What makes a small protein hold a peptidylprolyl isomerase: a study in mutations

The surface that the binder covers is a varied one: a loop rich in glycine, whose exposed backbone can form hydrogen bonds; a neighboring patch of aromatic and aliphatic side chains; an aspartate; and several basic residues around the edge. It belongs to a peptidylprolyl isomerase from the fungus Didymella rabiei, one of a class of enzymes that speed the interconversion of proline peptide bonds. The binder is a minibinder of 90 residues. Everything said here about structure and binding is computed from models, and none of it has been tested by experiment.

The target sequence is: MSLRALSSLPRISRTTTITNATSTSTSTSTSTSTKFFFHNTARNMGVQKTILVEGNGPSPQQGDTVTMLYTGWLKEAGKKDSKGKQFDTTEKPGRGPFKTPIGVGRVIKGWDEGVVQMKLGEKARLDISSDFAYGSQDVGGGLIPANSELIFEVELKKIN

The first template, the design on which mutations are tried, is: ERRERRERLRKELEALLKALENGEKPPSRFFFNIYLDIKVYLELSEDKEKSRAIKKRLNKLVNKIGQGKDPFDDETVEELKEILREALRQ

In the model of this template, the first helix of the binder meets the glycine-rich loop. The side chains of the binder's R5 and R8 hydrogen-bond to the backbone of the target's G141, and the binder's L9 rests against the target's G140 and G141. The second helix carries much of the rest. Its K39 forms a salt bridge with the target's D88, its L36 and V40 supply greasy contacts, and its Y35 hydrogen-bonds to the target's R95. Further along the binder, the backbones of G68 and K69 hydrogen-bond to the target's R106. A variant that is predicted to stabilize the complex becomes the new template; otherwise the template stays as it is.

What happens if S28, on the second helix of the binder, becomes tyrosine in S28Y? The serine has only slight contact with the target's R106. The variant is predicted to leave the stability of the complex about the same, so the template stays. Y28 does lie against R106, but the binder shifts in the model, and K69 and P71 lose their own contacts with that same arginine. The likely reason for the lack of gain is that one contact with R106 is traded for others.

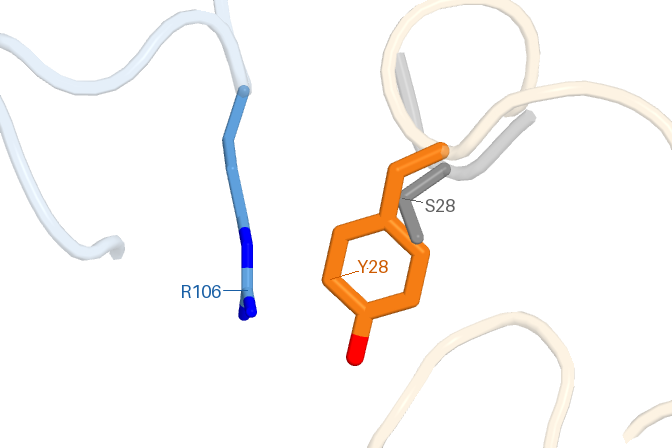
Close-up of S28Y, with the old side chain in gray, the new one in orange and the target's R106 in blue. These views use one predicted model apiece and draw its polar contacts as dashes; the text goes by what most predictions agree on, which may be fewer bonds.

Next consider N33A, also on the second helix. The asparagine touches the target's Y134 and hydrogen-bonds to its Q137. Can alanine, which cannot make that hydrogen bond, do as well? The variant is predicted to stabilize the complex, and it becomes the template. A33 still touches Y134 and now meets the target's V139 too, while the binder's R29 gains contact with V107. A small nonpolar side chain probably suits the nonpolar V139 better than a polar one does.

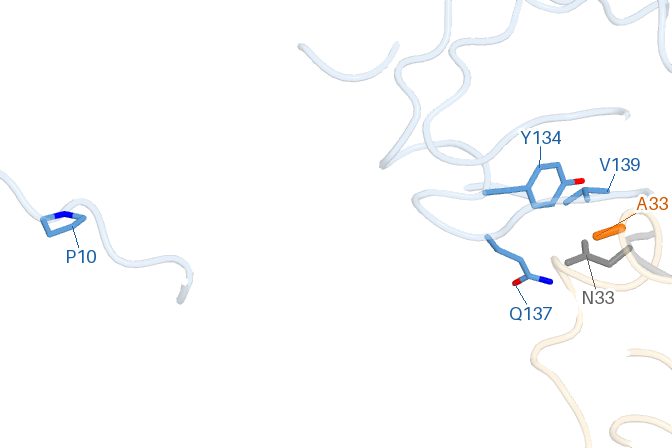
Close-up of N33A with the target's P10, Y134, Q137 and V139.

How does the new template respond to three mutations at once, R5L/F30Y/F32Y? R5 hydrogen-bonds to the backbone of the target's G141, F30 rests against Y134 and Q137, and F32 lies close to Y70, D88, R95 and Y134 with only light contact. Together, the mutations are predicted to destabilize the complex, and the template is kept. Y32 gains hydrogen bonds to Y70 and D88, but L5 keeps only a nonpolar contact with G141, Y30 nearly loses its hold on Q137, and the binder shifts. The loss of the arginine's hydrogen bond may contribute, though the three effects cannot be separated.

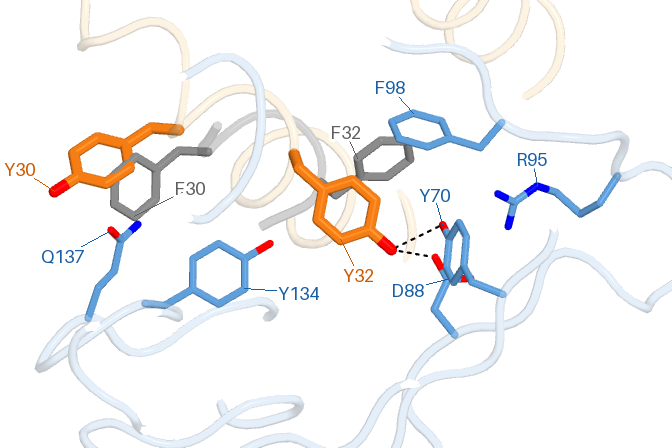
Close-up of F32Y and F30Y with the target's Y70, D88, R95, F98, Y134 and Q137.

L36 of the binder sits on the second helix against the target's V139 and L143. Would the far larger tryptophan of L36W improve on it? The predicted stability hardly changes, and the template stays. This is so even though W36 reaches F87, D88, Y134 and I144 as well as the two original partners, and the binder's E12 picks up a salt bridge with the target's R4. It seems that leucine already meets the nonpolar need here, so that added aromatic surface brings little.

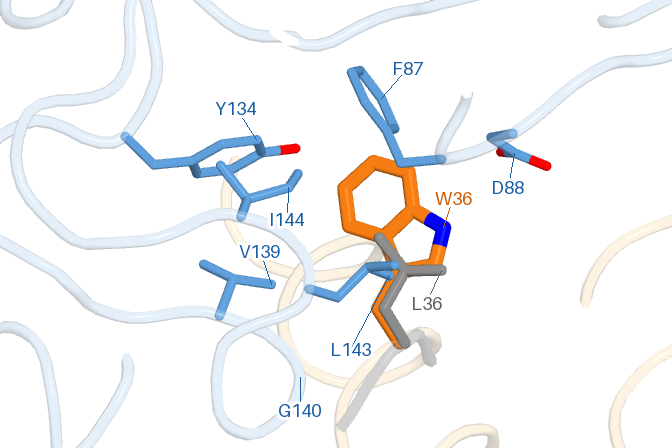
Close-up of L36W with the target's F87, D88, Y134, V139, G140, L143 and I144.

N59 lies on the third helix of the binder and has no steady contact with the target. What does a tryptophan do there, in N59W? The variant is predicted to stabilize the complex by a large margin, and it becomes the template. W59 lies against the target's R95, and the binder settles into a shifted position in which R8 touches G141 and V62 reaches F98. Contacts from S28 to R106 and from R29 to V107 are given up. The likely reason is that a large aromatic side chain can pair well with an arginine, where asparagine made no contact.

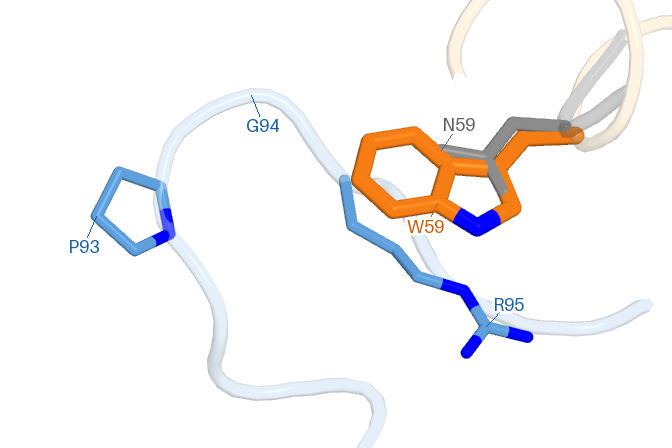
Close-up of N59W, the old binder laid onto the new pose, with the target's P93, G94 and R95.

Now take E24R/D37N/G68S together. E24, in a loop, has only slight contact with the target's L6; D37, on the second helix, hydrogen-bonds to the backbone of G140; G68, in a loop, has no steady contact in this template. Does the set help? It is predicted to stabilize the complex, and it becomes the template. N37 keeps the hydrogen bond to G140, R24 makes no steady contact, and the backbone of S68 hydrogen-bonds to the target's R106. That last bond may be part of the reason, but the three mutations were tried together, so none can be given the credit.

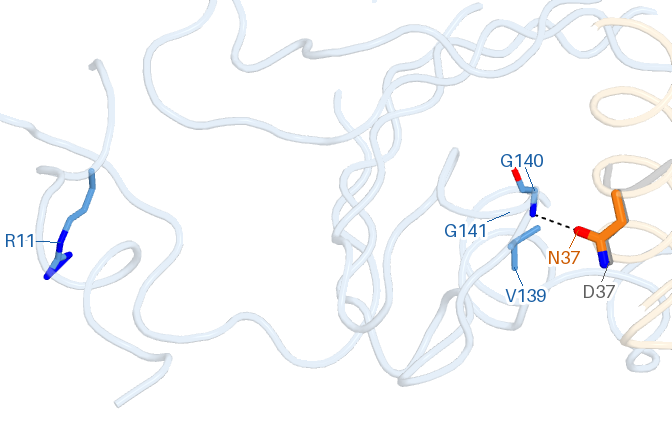
Close-up of D37N with the target's R11, V139, G140 and G141.

G66 is near the end of the third helix, in light contact with the target's T65, K99, T100 and P101. What would a leucine add in G66L? The variant is predicted to destabilize the complex severely, so the template is kept. L66 does touch F98, T100 and R106, and its backbone hydrogen-bonds to R106. In exchange, V62 loses F98, and N63 loses both its hydrogen bond to the backbone of P97 and its contact with K99. The bulk of leucine, where glycine has no side chain, probably displaces these neighbors.

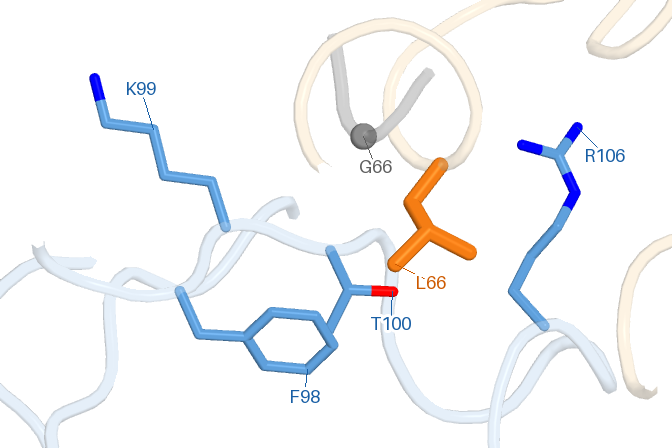
Close-up of G66L, the old binder laid onto the new pose, with the target's F98, K99, T100 and R106.

Beside it, Q67 rests against the target's K99. Does it matter if this side chain is shortened to threonine, in Q67T? The predicted stability stays about level, and so does the template. T67 has only faint contact with T65 and K99. The contact that glutamine makes with the lysine is therefore likely to be worth little.

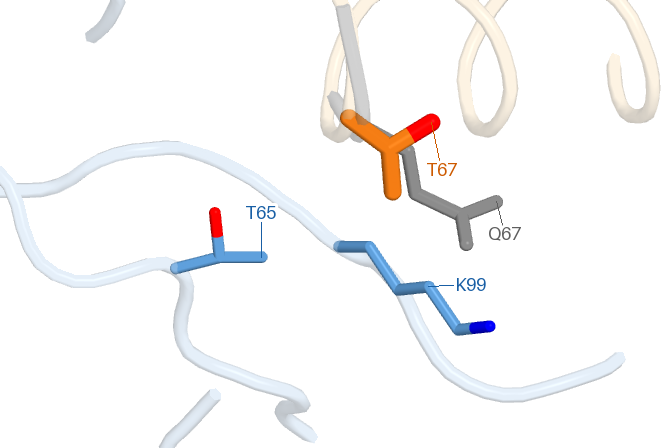
Close-up of Q67T, the old binder laid onto the new pose, with the target's T65 and K99.

Could leucine at position 66 fare differently in other company, as in S28A/N37S/G66L? S28 has light contact with the target's G105 and R106, N37 hydrogen-bonds to the backbone of G140, and G66 is placed as before. The variant is predicted to destabilize the complex severely, and the template stays. S37 keeps the hydrogen bond to G140, and A28 loses little, but V62 and N63 lose the same contacts as they do with G66L alone. Since that single mutation has an effect of similar size, it probably accounts for most of this one.

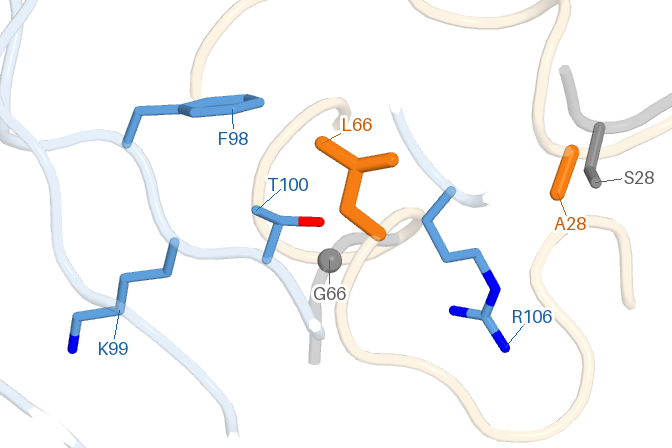
Close-up of G66L and S28A, the old binder laid onto the new pose, with the target's F98, K99, T100 and R106.

Three nonpolar or aromatic residues change together in L9M/F32W/W59Y. L9 rests against the target's G140 and G141, F32 against Y70 and F98, and W59 against Y70, T90, R95 and F98, with a hydrogen bond to the backbone of G96. Are these swaps of like for like harmless? The variant is predicted to destabilize the complex, and the template is kept. M9 holds the same glycines, and W32 gains Y70, V107, W111 and F152, but Y59 keeps only R95 and adds G94, while N63 loses its contacts with P97 and K99. The smaller aromatic surface of Y59 may be one cause, though the mutations cannot be told apart.

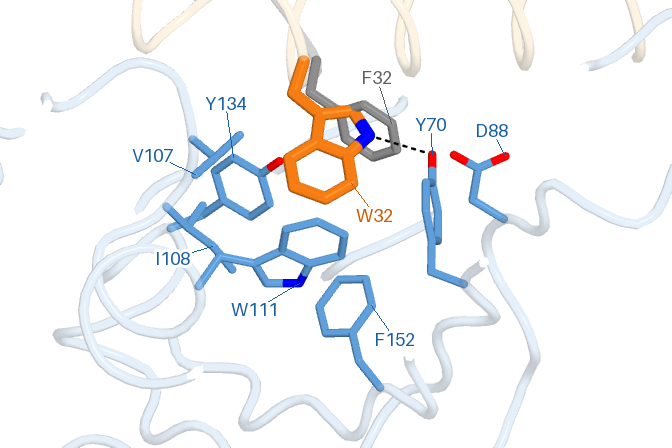
Close-up of F32W, the old binder laid onto the new pose, with the target's Y70, D88, V107, I108, W111, Y134 and F152.

R8, on the first helix, forms a salt bridge with the target's D138, hydrogen-bonds to the backbone of G141 and touches that glycine. How much is lost when the charge is removed, in R8M? The complex is predicted to be about as stable as before, and the template does not change. M8 keeps only the contact with G141. The charged and polar contacts of this arginine thus seem to add little overall.

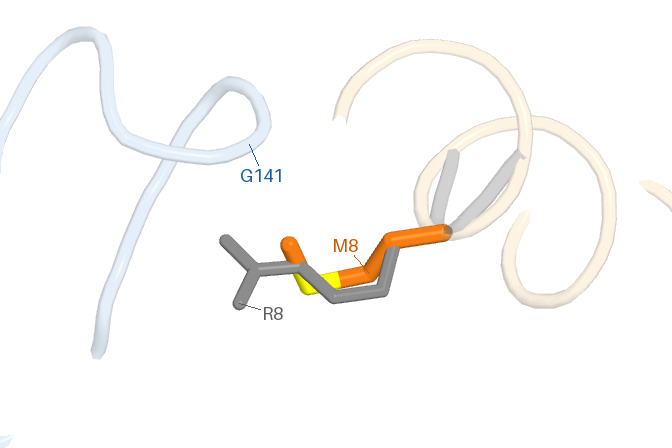
Close-up of R8M, the old binder laid onto the new pose, with the target's G141.

R29 begins the contacts of the second helix, with a hydrogen bond between its backbone and that of the target's G105. Does lysine serve equally well, in R29K? The predicted stability shows no clear change, and the template remains. K29 has only light contact with G105 and R106, while the binder's F30 gains contact with M1. Both side chains are long and positively charged, which probably makes the exchange a mild one.

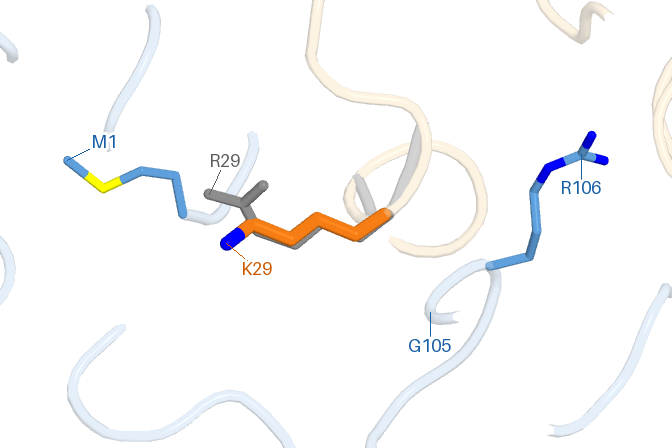
Close-up of R29K, the old binder laid onto the new pose, with the target's M1, G105 and R106.

L9 is tested alone in L9F. The leucine lies against the target's G140 and G141; can phenylalanine take its place? The variant is predicted to destabilize the complex severely, so the template is kept. F9 touches the same two glycines, but R5 loses its contact with G141, and N63 loses K99. The larger ring may fit less well beside the glycines, although these modest changes do not fully explain so large an effect.

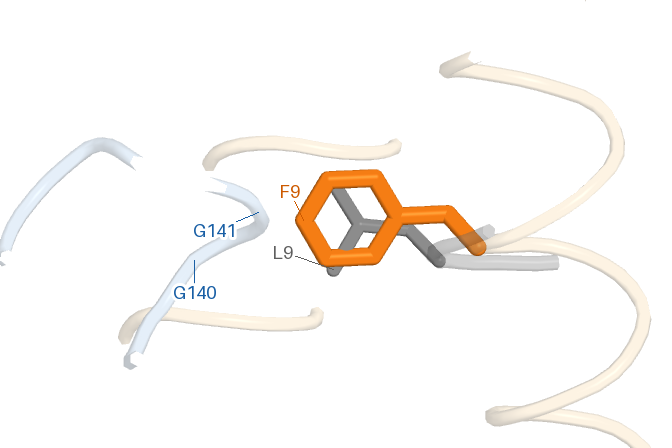
Close-up of L9F, the old binder laid onto the new pose, with the target's G140 and G141.

What if the earlier change at position 33 is undone, in A33N? In this template the alanine touches the target's Y134 and V139. The variant is predicted to make no clear difference, and the template stays. N33 keeps Y134 but loses V139, and the hydrogen bond to Q137 seen in the first template does not return. The advantage of alanine may therefore depend on the rest of the binder.

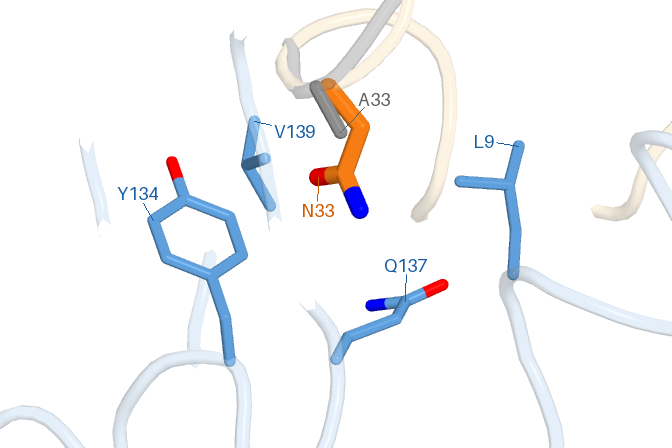
Close-up of A33N, the old binder laid onto the new pose, with the target's L9, Y134, Q137 and V139.

S68, in the loop after the third helix, hydrogen-bonds through its backbone to the target's R106. Can a large aromatic side chain find a use there, in S68W? The variant is predicted to destabilize the complex, and the template is kept. The backbone of W68 still makes its hydrogen bond, and the one recorded loss is the contact between Q67 and K99. Since Q67T weakens that contact at no clear cost, the contacts leave this result unexplained.

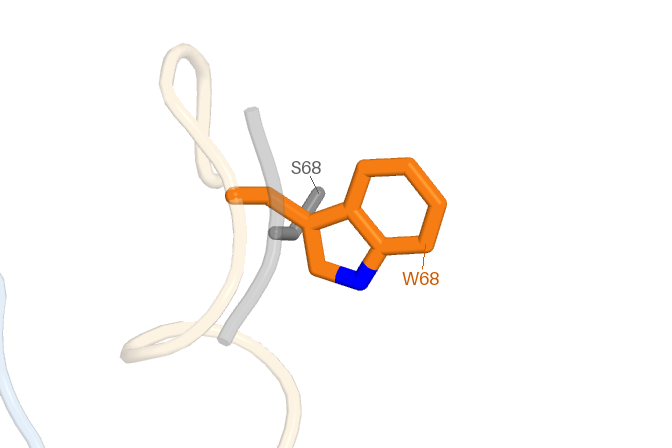
Close-up of S68W, the old binder laid onto the new pose, with no target residue close enough to be drawn.

The best design overall is therefore the template that took up N33A, then N59W, then E24R/D37N/G68S. Compared with the first template, it is predicted to stabilize the complex by a large margin.

The final sequence is: ERRERRERLRKELEALLKALENGRKPPSRFFFAIYLNIKVYLELSEDKEKSRAIKKRLWKLVNKIGQSKDPFDDETVEELKEILREALRQ

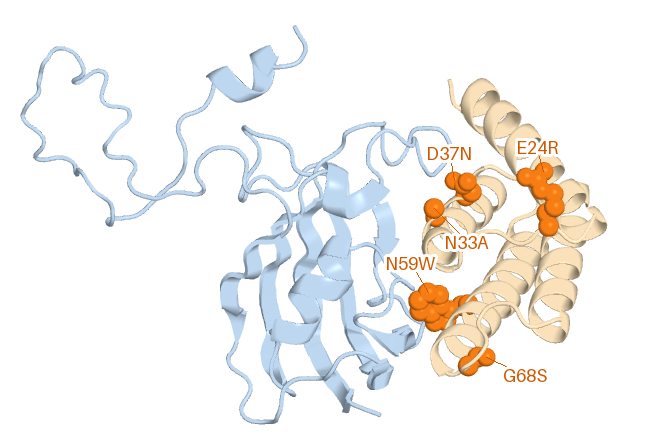
The whole final complex, with the target in pale blue, the binder in pale orange and the side chains that differ from the start as orange spheres.

What, then, does this target want from a binder? The predictions most clearly favor a large aromatic residue at position 59, where tryptophan meets the target's Y70, T90, R95 and F98. Tyrosine there was tried only alongside other mutations, in a variant that lost ground. They also favor leucine at position 9, against G140 and G141: phenylalanine is strongly disfavored, and methionine was tried only in a mixed variant that fared worse. Position 66 should stay glycine, since both variants with leucine there lose heavily, along with contacts made by V62 and N63.

Other positions call for less certainty. Leucine is enough at position 36, and alanine at 33 is a reasonable choice whose benefit fades in the later template. At position 37, a side chain that can hydrogen-bond to the backbone of G140 seems suitable; aspartate, asparagine and serine all do so in the models. Position 68 favors a small residue over tryptophan. Phenylalanine at 32 and arginine at 5 are sensible to keep, but their replacements were tested only in combinations. Positions 8, 28, 29 and 67 tolerate the single changes tried. K39, with its salt bridge to D88, was never varied, so its importance is presumed, not tested.

The broad lesson is to avoid bulk where the binder runs close to the target, and not to judge a mutation by its new contacts alone. Several variants gain contacts and yet gain no predicted stability, often because neighboring residues lose theirs.